# Editing a nanobody against Leptospira cytochrome c

The starting design is a 116-residue nanobody that sits against helices and loops of cytochrome c from Leptospira, mainly through its CDR1 and CDR2 loops.

Target sequence: MIETQKEKRFRFLFVFFLLSASSILQNCSLAEDAELKKGREIFEKYCVLCHGSEGLGNGKLANGKNVRPANLQISRLTDEQKYQIITKGGQAVGRSSFMPPWGLEFSQSDLKSLVLYINTLKKQ

Starting nanobody: EVQLVESGGGLVQAGGSLGLSCSASGLLVILSSMGWYRQAPGKQREFVARISITGNIKYADTVKGRFTISRDNAKNTVYLQMNSLKPEDTAVYYCSSPPTVNSNYWGQGTLVTVSS

Numbering is sequential along each chain and follows no antibody scheme. In CDR1, the backbone of G26 hydrogen-bonds to target S97, L28 rests on target V67 and F98, L31 meets target W102, and S33 hydrogen-bonds to target E105. CDR2 bonds to the same glutamate through S52, T54 and the backbones of I53 and T54. Binder I53 also lies against target P100, W102 and E105, and binder T54 against target Y46 and F106. In CDR3, Y105 touches target Q91.

All structures and binding effects are computed, not measured. Each round edits the parent sequence, meaning the best design so far.

## Round 1: S to H at position 32

S to H at position 32 probably makes a worse binder, according to the prediction. The CDR1 serine has no steady target contact, and the histidine variant cannot be placed reliably. The larger ring may disturb the loop, but no contact shows this.

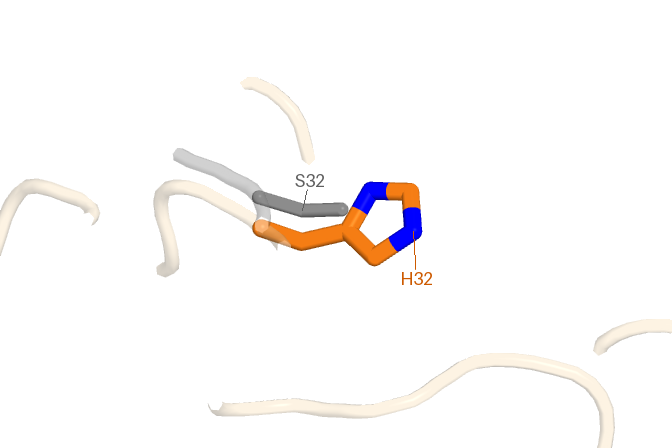
S to H at position 32, with the old side chain gray and the new one orange; target residues, blue in close-ups, are too distant to appear here. Only one of the repeated predictions is pictured each time, with dashes for its possible hydrogen bonds; the text counts only contacts that most of the models share.

## Round 2: L to F at position 28

With L to F at position 28, the modelled binder is likely tighter than the parent sequence. Phenylalanine keeps leucine's contacts with target V67 and F98 and also reaches target L61. Elsewhere, binder L31 gains target L49, and binder I53 gains target Y46. The broad ring plausibly fills this hydrophobic patch more completely. The edit is carried forward.

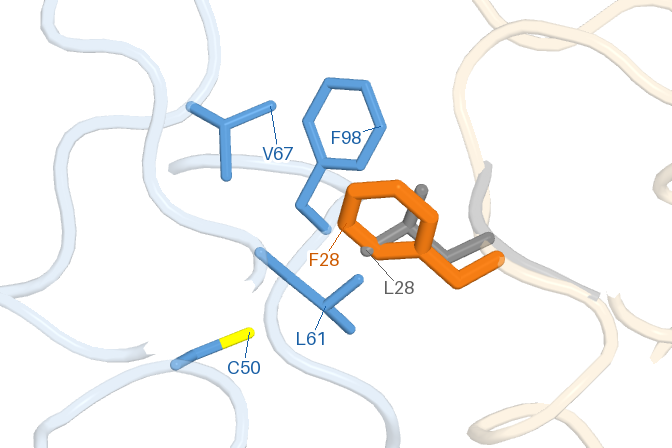
L to F at position 28, with target C50, L61, V67 and F98.

## Round 3: V to L at position 101

Relative to the parent sequence, V to L at position 101 seems to leave predicted complex formation unaffected. Neither side chain at this CDR3 position holds a contact with the target, so the extra carbon apparently has nothing to cover. Valine stays.

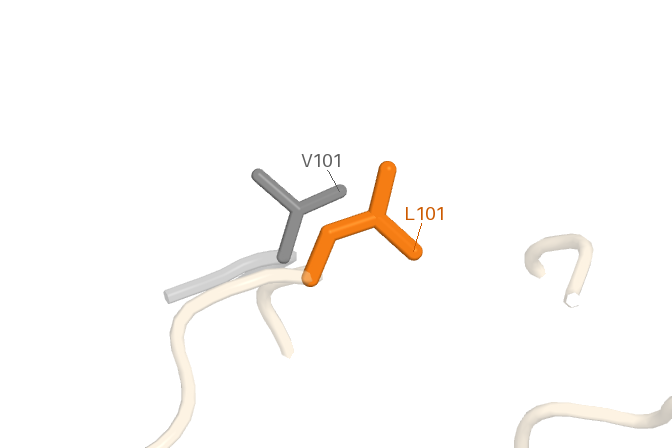
V to L at position 101, with no target residue near enough to draw.

## Round 4: S to Y at position 33

With S to Y at position 33, the binder is expected to bind about as tightly. In the parent sequence the serine now only grazes target E105, whereas tyrosine lies against target L104. A large ring evidently fits, but it brings no clear gain and is not kept.

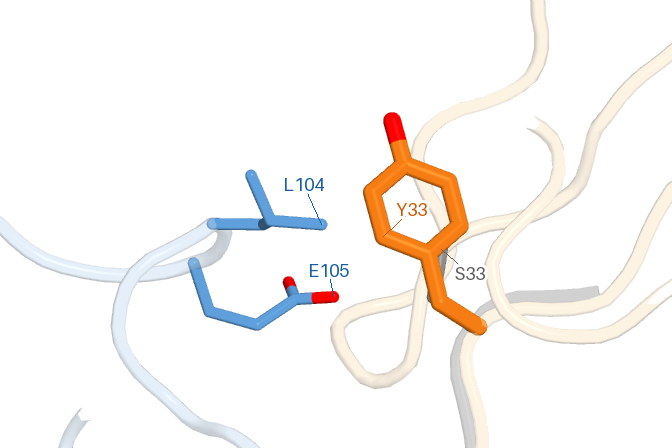
S to Y at position 33, with target L104 and E105.

## Round 5: S to N at position 33

Predicted binding strength with S to N at position 33 seems lower than for the parent sequence. Asparagine replaces serine's glancing contact by pressing against target E105 and hydrogen-bonding to it. These added contacts do not explain the loss. One possibility is that the bond fails to repay the cost of stripping water from the polar groups.

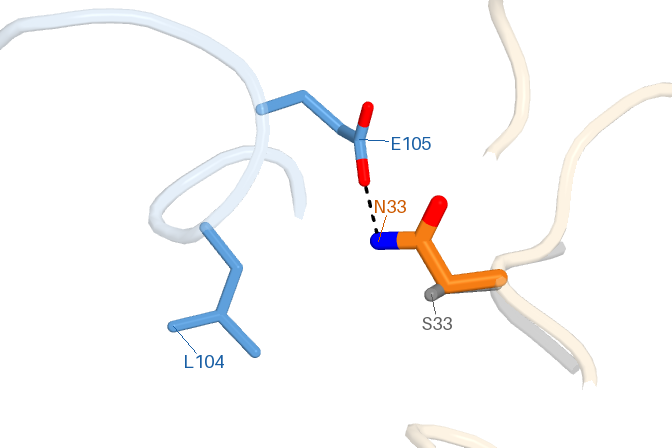
S to N at position 33, with target L104 and E105.

## Round 6: L to Y at position 27 and I to L at position 53

L to Y at position 27 with I to L at position 53 is predicted to make a far worse binder. Beforehand, binder L27 only brushes target S97 and F98, while binder I53 contacts target Y46, P100, W102 and E105. Afterwards, no reliable pose emerges. Moving the side-chain branch at the closely packed position 53 could spoil the fit, but neither edit is tested alone.

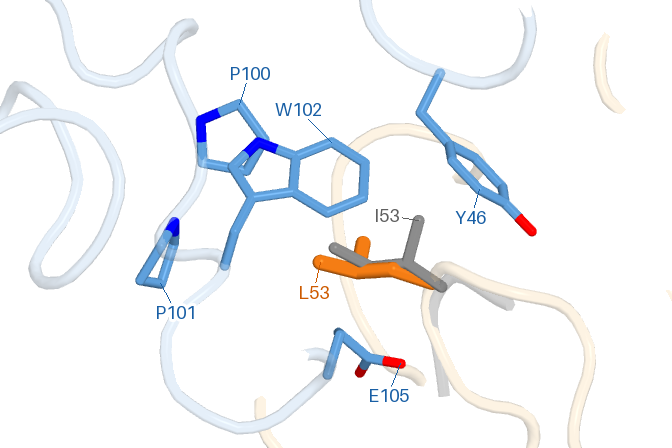
I to L at position 53, with target Y46, P100, P101, W102 and E105.

## Round 7: F to N at position 28

With F to N at position 28, the modelled binder is likely far looser than the parent sequence. The ring that covers target L61, V67 and F98 is gone, and the binder's placement becomes uncertain. A small polar amide is presumably a poor partner for these nonpolar side chains.

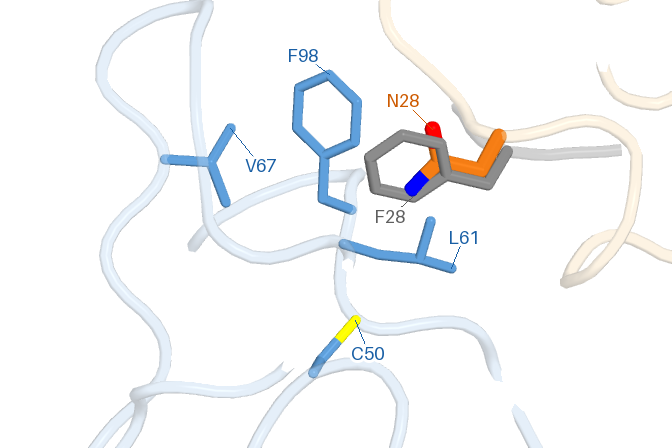
F to N at position 28, with target C50, L61, V67 and F98.

## Round 8: L to V at position 31

Relative to the parent sequence, L to V at position 31 seems to make little difference to computed complex formation. Leucine touches target L49 and W102, whereas the shorter valine touches target P100. The exchange of hydrophobic contacts appears roughly even, and leucine stays.

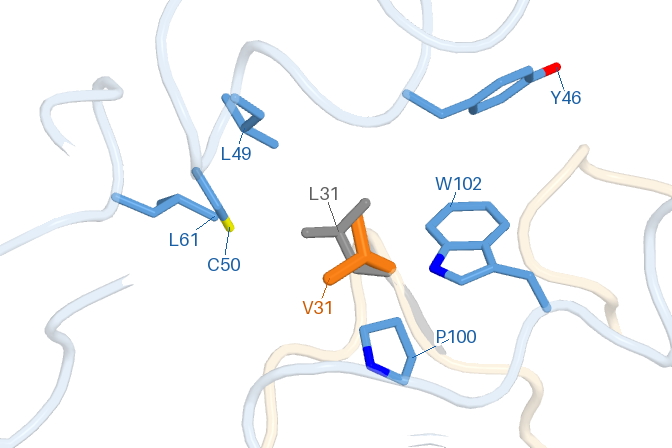
L to V at position 31, with target Y46, L49, C50, L61, P100 and W102.

## Round 9: S to A at position 33 and N to Y at position 104

With S to A at position 33 and N to Y at position 104, the binder is expected to bind more tightly. Alanine, like serine, only skims target E105, and binder position 104 has no steady contact before or after. The gains arise elsewhere in CDR3, where binder P99, T100 and V101 now meet target Q91, A92 and L104, respectively. This suggests an indirect effect on how the loop sits, which cannot be assigned to either edit. Both are carried forward.

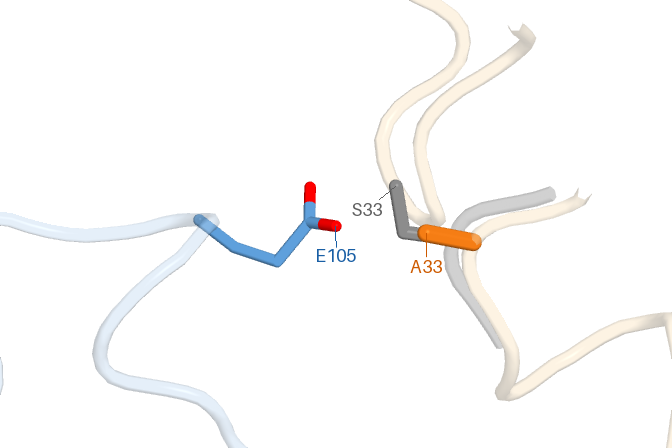
S to A at position 33, with target E105.

## Round 10: L to F at position 27 and F to Y at position 28

Computed binding strength with L to F at position 27 and F to Y at position 28 seems lower than for the parent sequence. Position 27 remains marginal beside target S97 and F98. Tyrosine keeps the contacts with target L61, V67 and F98 and adds a hydrogen bond to the L61 backbone, but binder I30 loses its contact with target L49. Accommodating either larger side chain may shift CDR1.

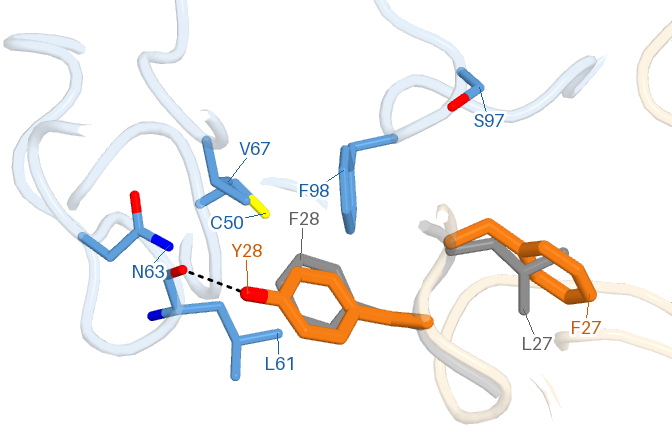
L to F at position 27 and F to Y at position 28, with target C50, L61, N63, V67, S97 and F98.

## Round 11: G to D at position 26

G to D at position 26 probably gives a worse binder, as modelled. The backbone hydrogen bond to target S97 survives, and binder V101 gains target K88. However, binder I30, I53 and P99 lose target L49, Y46 and Q91, respectively. Glycine's flexibility may let the loops seat in a way that the larger, charged aspartate does not.

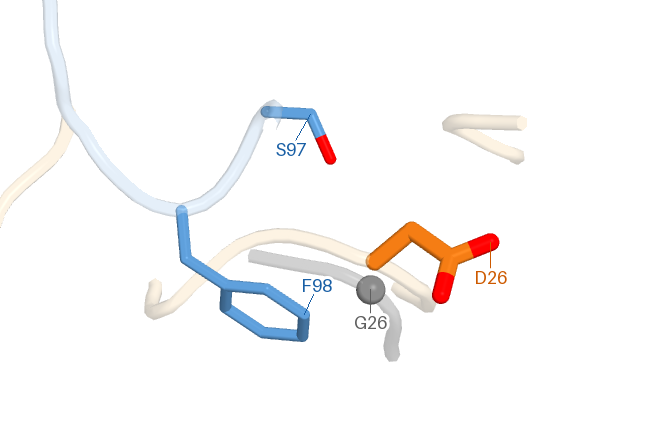
G to D at position 26, with target S97 and F98.

## Round 12: S to I at position 52 and T to I at position 100

With S to I at position 52 and T to I at position 100, predicted binding is likely looser than for the parent sequence. Binder I52 touches target E105 but lacks serine's hydrogen bond, and binder position 100 moves from target A92 to L104. Binder P99 shifts from target Q91 to L104, and binder Y104 gains target A92, while binder V101 and I30 lose target L104 and L49, respectively. The cost could come from a nonpolar group beside a carboxylate, the rearranged CDR3, or both.

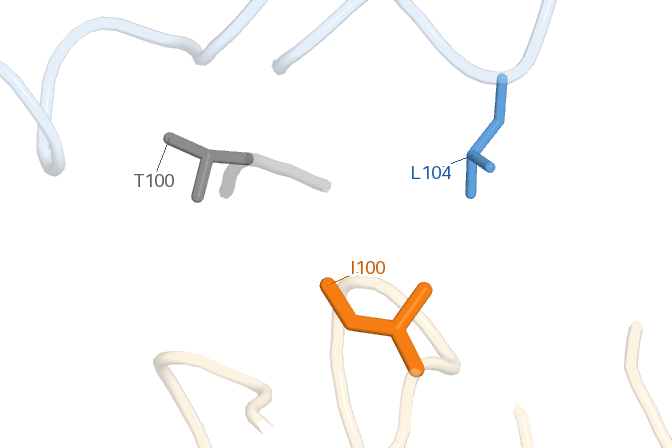
T to I at position 100, with target L104 and the old binder laid onto the new pose.

## Round 13: I to L at position 57

Relative to the parent sequence, I to L at position 57 seems to leave modelled complex formation unchanged. Neither isomer steadily touches the target from this CDR2 position, which fits a neutral result. Isoleucine stays.

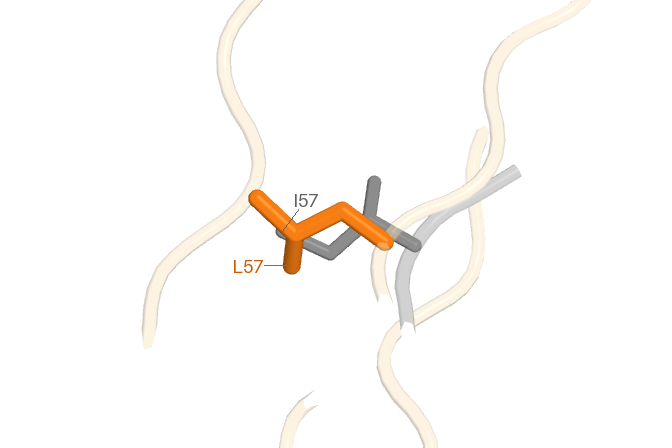
I to L at position 57, with no target residue close enough to show.

## Round 14: L to M at position 27 and F to Y at position 28

With L to M at position 27 and F to Y at position 28, the binder is expected to bind less tightly. Methionine only brushes target F98, and tyrosine retains target L61, V67 and F98. Binder L31 loses target L49, and binder I53 loses target Y46. Tyrosine is shared with round 10, hinting that its hydroxyl suits the patch poorly, although position 27 changes both times.

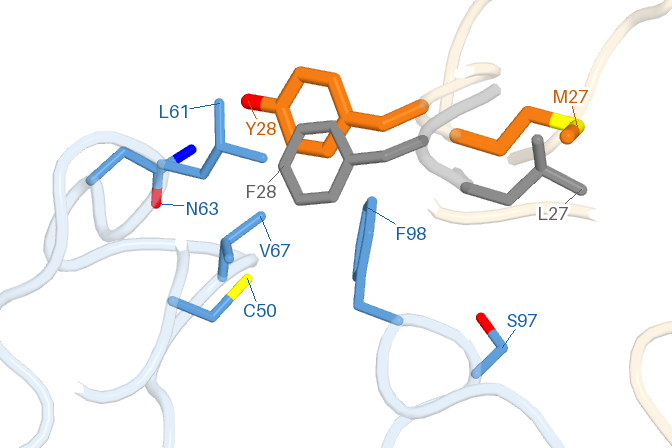
L to M at position 27 and F to Y at position 28, with target C50, L61, N63, V67, S97 and F98.

## Round 15: P to K at position 99

Predicted binding strength with P to K at position 99 seems higher than for the parent sequence. Both residues rest against target Q91. Binder S52 and T54 lose side-chain hydrogen bonds to target E105, and binder Y105 loses its bond to target Q91, so the contacts do not explain the gain. Removing proline's backbone constraint may let CDR3 relax. The edit is carried forward.

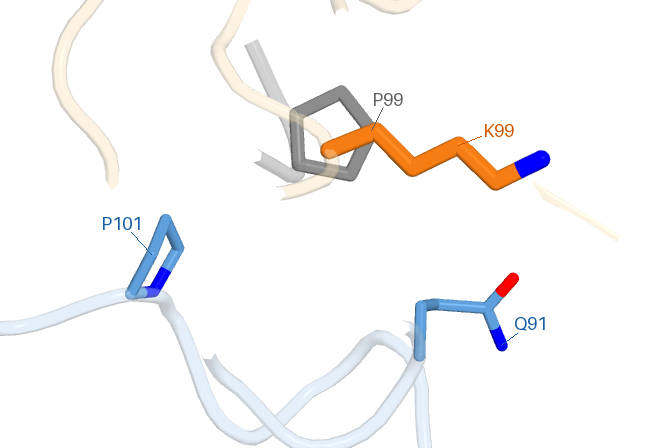
P to K at position 99, with target Q91 and P101.

## Round 16: I to F at position 53

I to F at position 53 probably makes a worse binder, as computed. Phenylalanine keeps target P100, W102 and E105 and adds P101 and L104, but gives up target Y46. The backbones of binder positions 53 and 54 stop hydrogen-bonding to target E105, although the T54 side chain now touches and bonds to it. The ring may push the CDR2 backbone away from the glutamate.

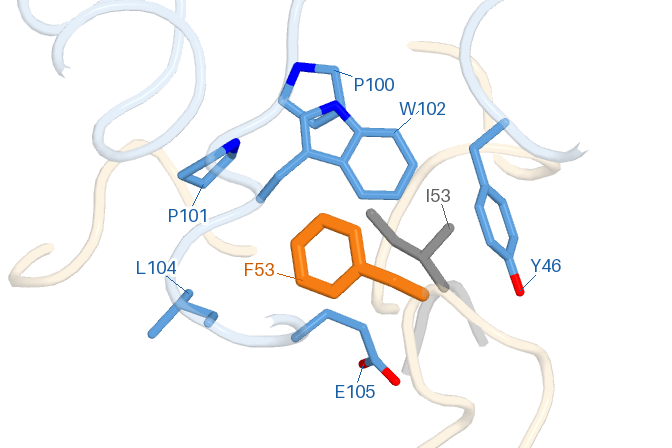
I to F at position 53, with target Y46, P100, P101, W102, L104 and E105.

## Round 17: F to I at position 28

With F to I at position 28, the modelled binder is likely looser than the parent sequence. Phenylalanine here spans target C50, L61, V67 and F98, whereas isoleucine reaches only L61 and F98. Binder L31 trades target Y46 for L61, and binder T54 regains a hydrogen bond to target E105. Hydrophobicity alone appears insufficient without the ring's reach.

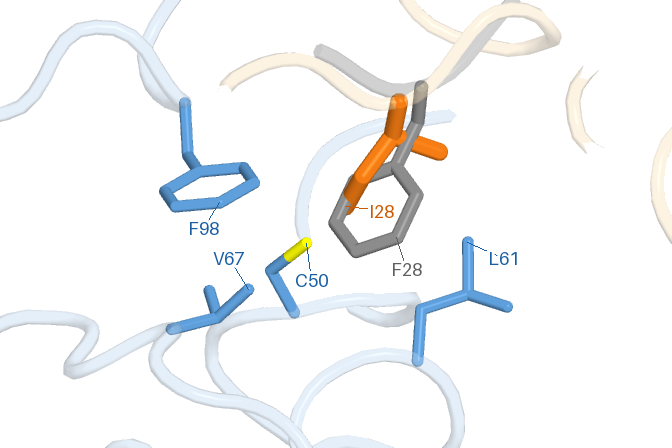
F to I at position 28, with target C50, L61, V67 and F98.

## The final design

The best design is the one from round 15, which is predicted to bind far better than the start. It combines L to F at position 28, S to A at position 33, P to K at position 99 and N to Y at position 104.

Final nanobody: EVQLVESGGGLVQAGGSLGLSCSASGLFVILSAMGWYRQAPGKQREFVARISITGNIKYADTVKGRFTISRDNAKNTVYLQMNSLKPEDTAVYYCSSPKTVNSYYWGQGTLVTVSS

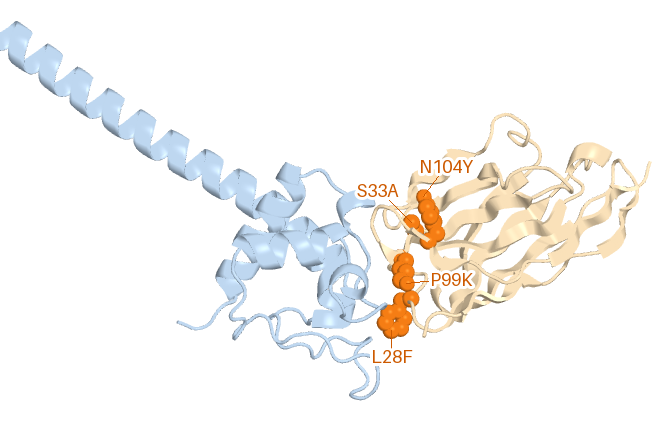
The whole final complex, with the target pale blue, the binder pale orange and the side chains that differ from the start as orange spheres.

## What this target wants from a binder

In CDR1, the predictions favor phenylalanine at position 28, covering target C50, L61, V67 and F98. Around it they favor glycine at 26, bonded to target S97, and aliphatic side chains at 30 and 31, near target L49.

In CDR2, they favor isoleucine at 53 against target Y46, P100 and W102, with threonine retained at 54 and both backbones bonded to target E105. Binder residues 98 to 101 in CDR3 cover target Q91, A92 and L104. Lysine is preferred to proline at binder position 99, and binder A33 and Y104 are supported only as a pair.

The predictions disfavor polar or smaller side chains at binder position 28, aspartate at 26, histidine at 32, asparagine at 33 and phenylalanine at 53. Tyrosine at 28, isoleucine at 52 and leucine at 53 are suspect, though each appears only alongside another edit. Overall, close nonpolar fit and well-seated loops appear to matter more than added side-chain hydrogen bonds.